Editing a minibinder against a Rhodococcus monooxygenase

Target, a monooxygenase from Rhodococcus (possibly a single domain): MTTLFVLDVPENTAIAAVAGQDSAVEIDRIGPYFRIRSAGEIVIDRRATGCRHAVWYSGVAGLHRSRILQWDKDAMRVDAL

Starting minibinder: QSELVRFLKAVERMLDSGEFESASDEKIVKAERRIIRRLEEYEDIPSSVRKKGYRLLQRFLKIILERHGVEFEFNVEINN

In silico complex, binder last:
């Protein structure tokens, strides 16, 4: 199960919102975090989030036991180790 | 840029000293948000500085998730 935690603050909420557009993605909350889970890959398109460079790349901080398949200006694509 | 590095090192020292182990979730979230906002203030951050930033965020995340009984490991492989 691919898992990403995103802090629920205004700077980050677009990341969770874009991830949740995929019907295979489940989102719930653990304390102040969104917990984003998928049986398959999680793919987040950077342009769709509108995040600036530093906020975008800081999103990797919430990856739990993951393999990064893509992590650049276009997308973050990850799956479970 | 040197001001950002000093800020991140100060936060790291607070984490290392155990200051956040008993801090409220709210205090920890405020610290995390400050890191995020400070990173956003600078457009041309060296990758090493950005990496320090998200490593600190990972440490804060681990503190809060463990309080909620949720296991977190930042073991990440990059397959490029």
């Amino acid at each position: 199960m691919t898992t990403l935690f995103v802090l629920d603050v205004p700077e980050n909420t677009a990341i969770a919102a874009v991830a949740g557009q995929d019907s295979a993605v489940e989102i719930d909350r653990i304390g102040p975090y969104f917990r984003i889970r998928s049986a398959g890959e999680i793919v987040i398109d950077r342009r769709a989030t509108g995040c600036r460079h530093a906020v975008w790349y800081s999103g990797v901080a919430g990856l739990h036991r993951s393999r990064i398949l893509q992590w650049d200006k276009d997308a973050m694509r990850v799956d479970a180790l | 840029q040197s001001e950002l590095v000093r800020f991140l090192k100060a936060v790291e020292r607070m984490l290392d000293s155990g200051e956040f182990e008993s801090a409220s979730d709210e205090k920890i979230v405020k610290a995390e948000r400050r890191i995020i906002r400070r990173l956003e203030e600078y457009e041309d951050i060296p990758s090493s500085v950005r990496k320090k930033g998200y490593r600190l965020l990972q440490r804060f995340l681990k503190i809060i998730l463990e309080r909620h009984g949720v296991e977190f490991e930042f073991n990440v492989e990059i397959n490029n």

Every structure and outcome here is computed, and none rests on a binding measurement.

1. Q: The binder's Gln58, in helix 3, rests against target Ala61. What does Gln58→Arg do? A: Predicted binding is essentially unchanged, and the starting design remains the running best. Arginine keeps the Ala61 contact, suggesting that another long, polar side chain serves equally well.

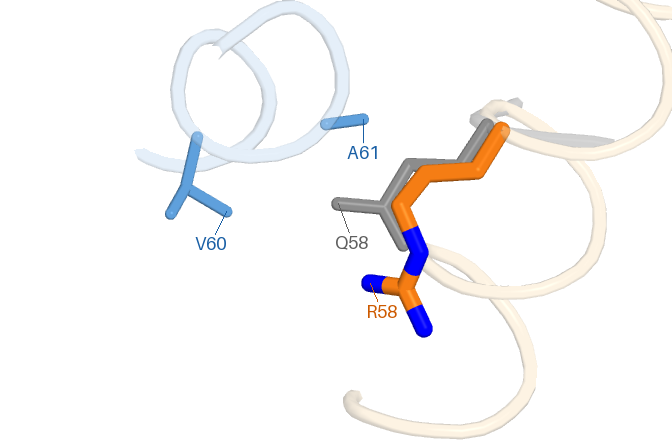
Gln58→Arg beside target Val60 and Ala61, with the old side chain gray, the new one orange and target residues blue. The close-ups each come from a single predicted structure, whose polar contacts are dashed; some don't hold up in repeat predictions, and the text doesn't count them.

2. Q: In binder helix 3, Leu57 touches target Ala61, and Leu65 touches target Phe5 and Ile30. How does Leu57→Glu with Leu65→Tyr fare? A: The modelled interaction gets much weaker. Tyrosine keeps both partners, but glutamate leaves Ala61 and only grazes the target. Swapping a hydrophobic contact for a charge is a plausible cost, though the bulkier tyrosine may contribute.

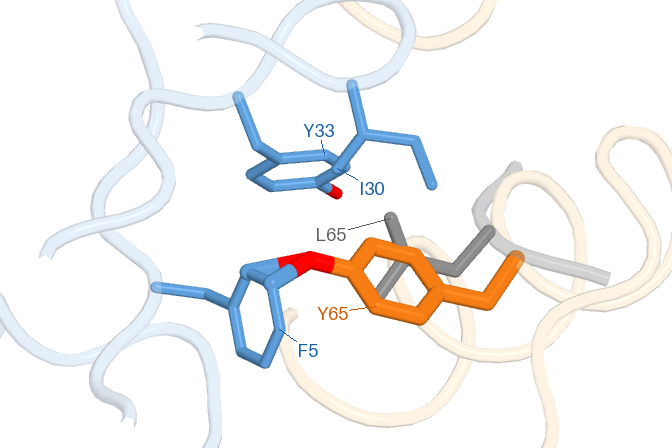
Leu65→Tyr with target Phe5, Ile30 and Tyr33.

3. Q: Glu32, in binder helix 2, lies against target Leu7 and hydrogen-bonds to target Tyr33. What follows from Glu32→Phe? A: The edit is predicted to impair binding. Phenylalanine still reaches Leu7 but cannot accept the hydrogen bond, which likely explains the setback.

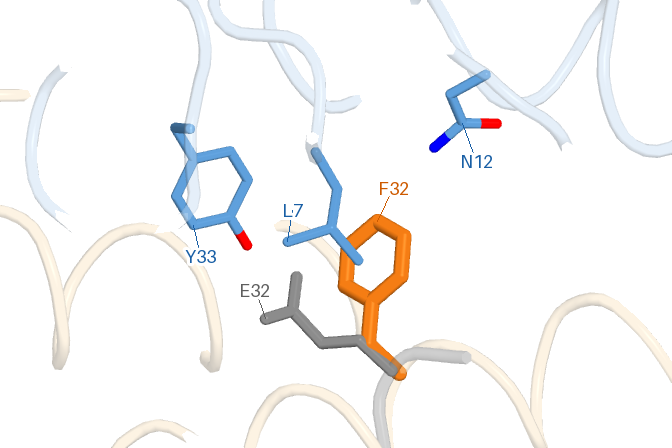
Glu32→Phe with target Leu7, Asn12 and Tyr33.

4. Q: Binder Ile64, in helix 3, contacts target Pro32 and Tyr33. Glu77, in the binder's tail, makes backbone hydrogen bonds with target Ser66 and Ile68 and a salt bridge with Arg67. What about Ile64→Val plus Glu77→Gln? A: The prediction hardly moves, so neither edit is kept. Valine holds the same partners, while glutamine preserves the backbone bonds and gives up the salt bridge. That charge pair appears dispensable.

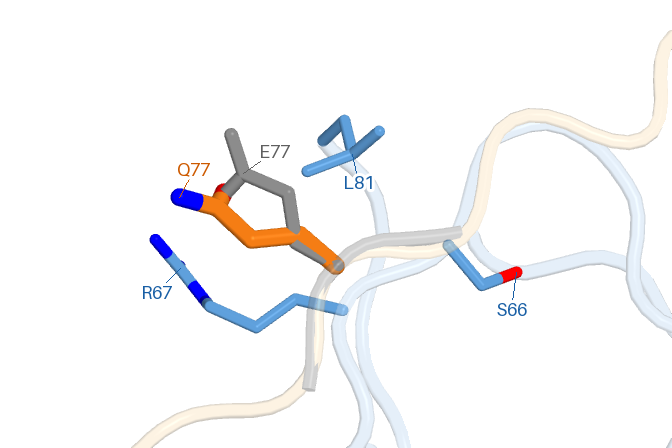
Glu77→Gln with target Ser66, Arg67 and Leu81.

5. Q: Phe72, in the binder's tail, sits against target Phe5, Leu63 and His64. How does Phe72→Leu compare? A: It comes out level in the prediction and is not adopted. Leucine loses Leu63 but retains Phe5 and His64, so a smaller hydrophobic side chain seems sufficient.

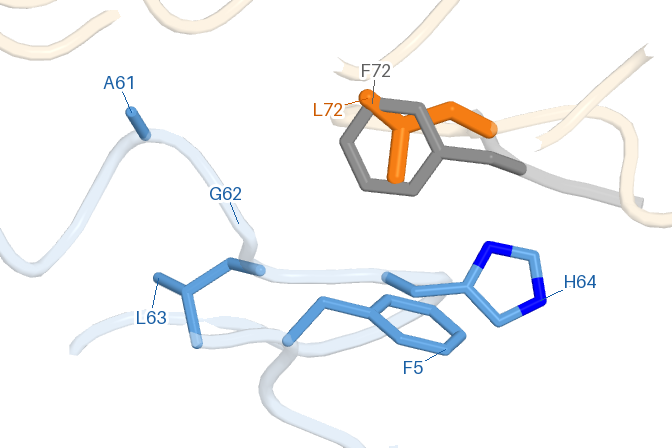
Phe72→Leu with target Phe5, Ala61, Gly62, Leu63 and His64.

6. Q: Phe60, in binder helix 3, only brushes target Tyr33, and the binder's terminal Asn80 has no lasting target contact. What do Phe60→Leu and Asn80→Gln do together? A: They are predicted to improve binding, and this variant becomes the running best. Neither new residue engages the target any more than before. Elsewhere, binder Ile36 gains contacts with target Ala54, Val55 and Ser58, while binder Arg37 loses its salt bridge to target Glu11. Helix 2 may be seated differently, but neither edit can be credited alone.

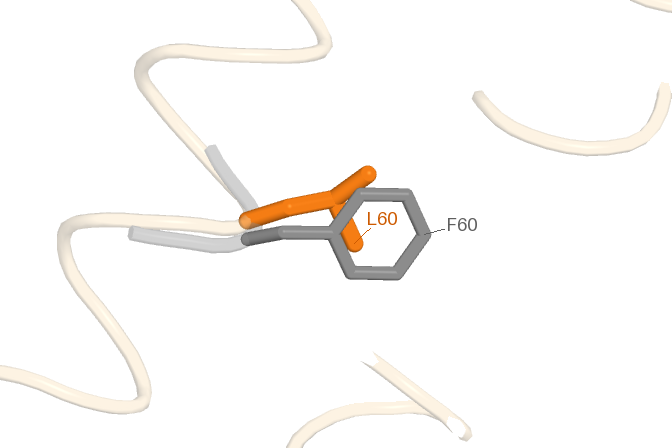
Phe60→Leu, with no target residue near enough to be drawn.

7. Q: Binder Gln58 still touches target Ala61. What happens with Gln58→Leu? A: The variant falls behind the running best in the prediction. Leucine keeps Ala61, so the local contact does not explain the result. Since arginine was tolerated, this position may prefer a polar side chain.

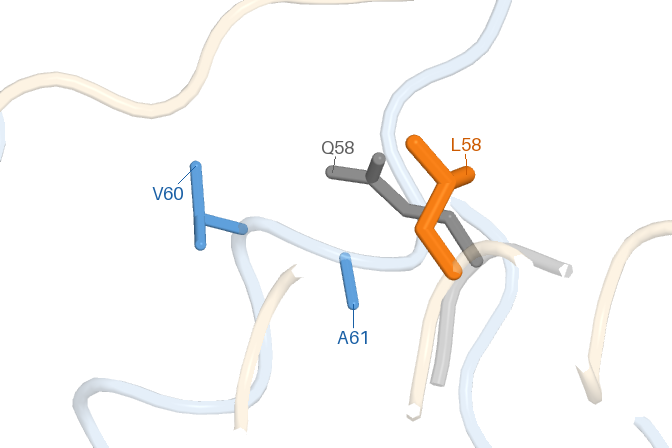
Gln58→Leu beside target Val60 and Ala61.

8. Q: In binder helix 2, Glu32 contacts target Leu7 and hydrogen-bonds to Tyr33, while Glu40 touches target Arg52 and hydrogen-bonds to the backbone of Ala54. What comes of Glu32→Ile with Glu40→Lys? A: Predicted binding is far poorer. The complex cannot be modelled reliably, so the new contacts are unknown. Both side chains lose their ability to accept hydrogen bonds, and lysine might be repelled by Arg52.

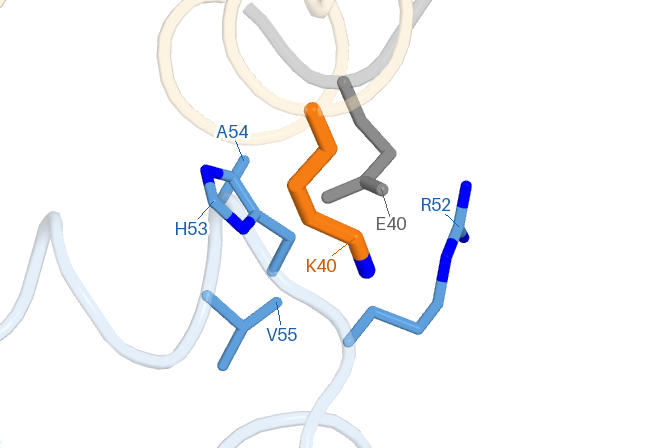
Glu40→Lys, laid onto the earlier design's pose, with target Arg52, His53, Ala54 and Val55.

9. Q: Arg33, in binder helix 2, touches target Val9 and forms a salt bridge with Glu11, and binder Gln58 meets target Ala61. How does Arg33→Lys with Gln58→Ile do? A: The modelled interaction weakens. Lysine keeps Val9 but misses the salt bridge despite its positive charge, and isoleucine keeps Ala61. The shorter reach at 33 or another hydrophobic residue at 58 could be responsible.

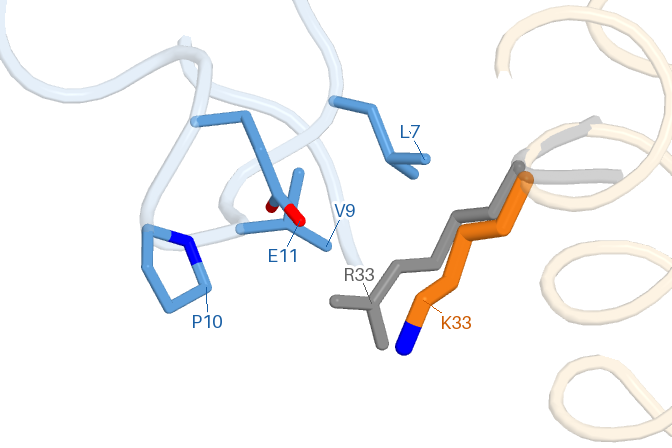
Arg33→Lys with target Leu7, Val9, Pro10 and Glu11.

10. Q: Glu73, in the binder's tail, hydrogen-bonds through its backbone to target His64 and Arg65, and also forms a salt bridge with Arg65. What is the effect of Glu73→Arg? A: It is predicted to impair binding. The salt bridge and the backbone bond with Arg65 disappear, and binder Asn75 loses its backbone pairing with target Ser66. Facing like charges probably loosen the tail.

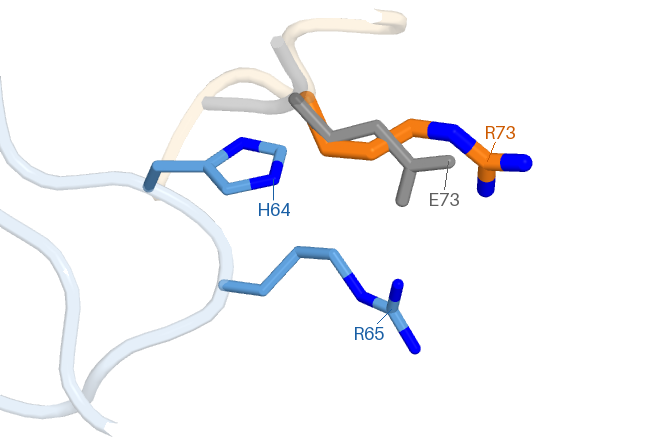
Glu73→Arg with target His64 and Arg65.

11. Q: His68, ending binder helix 3, lies against target Ile30 and Gly31, and Ile78 in the tail touches target Ile68. Where do His68→Tyr and Ile78→Leu leave things? A: Predicted binding stays about the same, and the running best stands. Tyrosine covers the same residues, while leucine moves over to target Val60 and Trp71. Both sites seem to accept similar side chains.

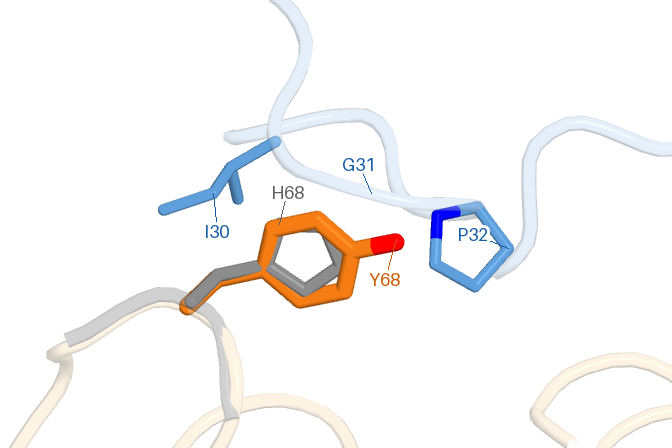
His68→Tyr with target Ile30, Gly31 and Pro32.

12. Q: Val29, in binder helix 2, nestles against target Leu7 and Pro32. Binder Glu77 pairs its backbone with target Ser66 and Ile68 and touches Leu81. What about Val29→Thr with Glu77→Ser? A: This variant comes out behind in the prediction. Threonine keeps its partners but brings a hydroxyl to a nonpolar spot, and serine keeps the backbone bonds but loses Leu81. Either could account for the decline.

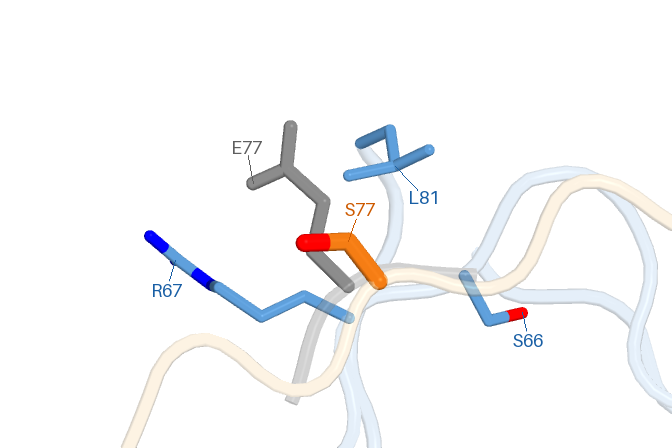
Glu77→Ser with target Ser66, Arg67 and Leu81.

13. Q: Binder Leu65 now contacts target Phe5, Ile30 and Tyr33. What does Leu65→His do? A: The modelled interaction gets far weaker. The binder shifts, and the new residue makes only a backbone hydrogen bond to Tyr33. Binder Val29 leaves target Leu7 and Pro32, and binder Glu32 loses its bond to Tyr33. Leucine appears to be a hydrophobic anchor that a polar ring cannot replace.

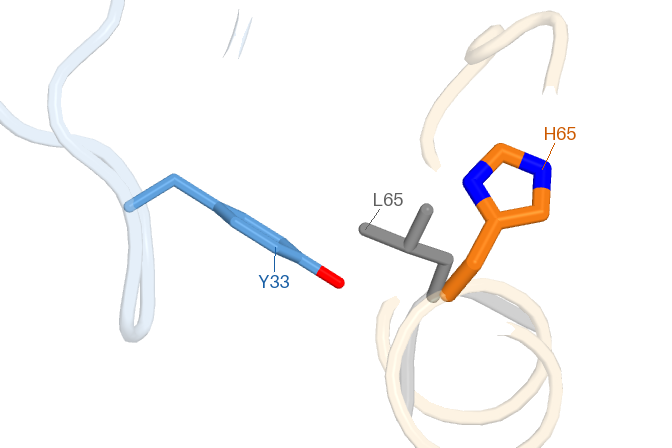
Leu65→His near target Tyr33, with the old binder laid onto the new pose.

14. Q: Binder Glu32 meets target Leu7 and Tyr33, and binder Glu40 meets target Arg52 and the Ala54 backbone. How does Glu32→Gln with Glu40→Ile fare? A: The pair is predicted to impair binding. Glutamine retains the Tyr33 hydrogen bond but loses Leu7. Isoleucine touches Ala54 and Val55, giving up Arg52 and the hydrogen bond, and binder Ile36 loses its contacts nearby. This points toward position 40, although the edits are not separated.

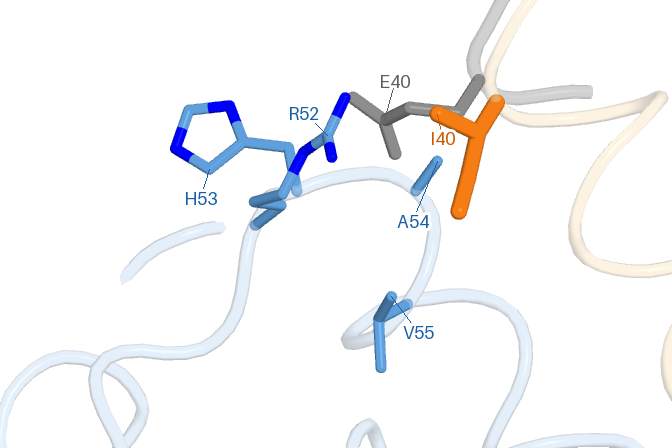
Glu40→Ile with target Arg52, His53, Ala54 and Val55.

15. Q: Binder Arg33 touches target Val9 and pairs with Glu11, while Leu61, in binder helix 3, rests on target Tyr33. What results from Arg33→Asn and Leu61→Phe? A: The variant falls far behind in the prediction. Asparagine scarcely reaches the target and forms no salt bridge. Phenylalanine adds contacts with target Phe5, Ala61 and Gly62, but these either fail to compensate or reflect crowding.

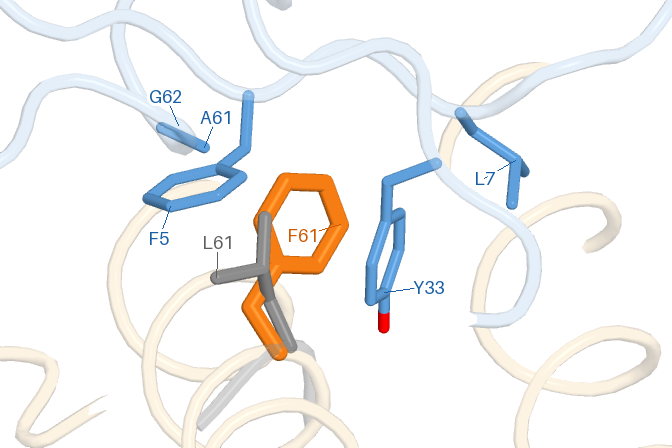
Leu61→Phe with target Phe5, Leu7, Tyr33, Ala61 and Gly62.

16. Q: Phe74, in the binder's tail, makes only glancing contact with target Leu63. What does Phe74→Pro do? A: The modelled interaction gets stronger, making this the running best. Proline is just as loosely engaged, but binder Asn75 now touches Leu63, and binder Leu61 reaches target Ala61. Proline restricts backbone motion and may steady the tail, though the contacts alone do not establish why it helps.

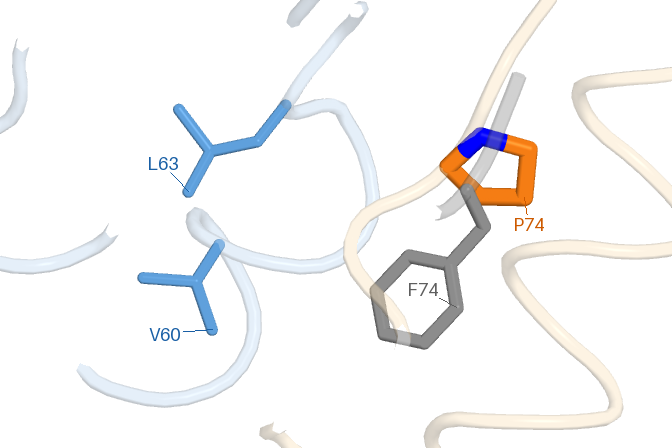
Phe74→Pro with target Val60 and Leu63.

The overall best design carries Phe60→Leu, Asn80→Gln and Phe74→Pro. It comes out far ahead of the start in the prediction, with a confidently modelled interface.

Final sequence: QSELVRFLKAVERMLDSGEFESASDEKIVKAERRIIRRLEEYEDIPSSVRKKGYRLLQRLLKIILERHGVEFEPNVEINQ

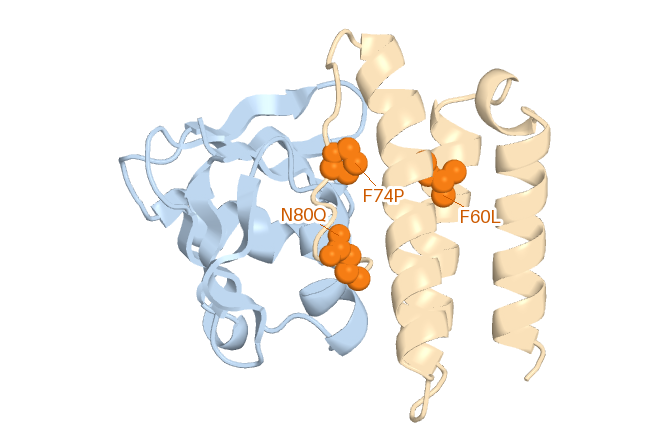
The whole final complex, with the target pale blue, the binder pale orange and side chains that differ from the start as orange spheres.

What does this target want from a binder? The predictions favor a hydrophobic face over target Phe5, Leu7, Pro32, Tyr33 and Ala61. Binder Leu65 is the clearest anchor, supported by Val29, Leu57, Leu61, Ile64 and Phe72, while Ile36 covers target Ala54 and Val55.

Around that face, they favor specific polar partners: a hydrogen-bond acceptor at binder position 32 for target Tyr33, arginine at 33 for Glu11, glutamate at 40 for the backbone beside Arg52, and glutamate at 73 for Arg65. The evidence for positions 29, 33, 40, 57 and 61 comes only from paired edits.

Binder position 58 does best in the predictions when polar, and 64, 68, 72, 77 and 78 tolerate conservative edits. The predicted gains come from positions with little direct contact, including proline at 74. Avoid polar residues in the hydrophobic face, positive charges opposite the target's arginines, and trading hydrogen bonds for hydrophobic bulk.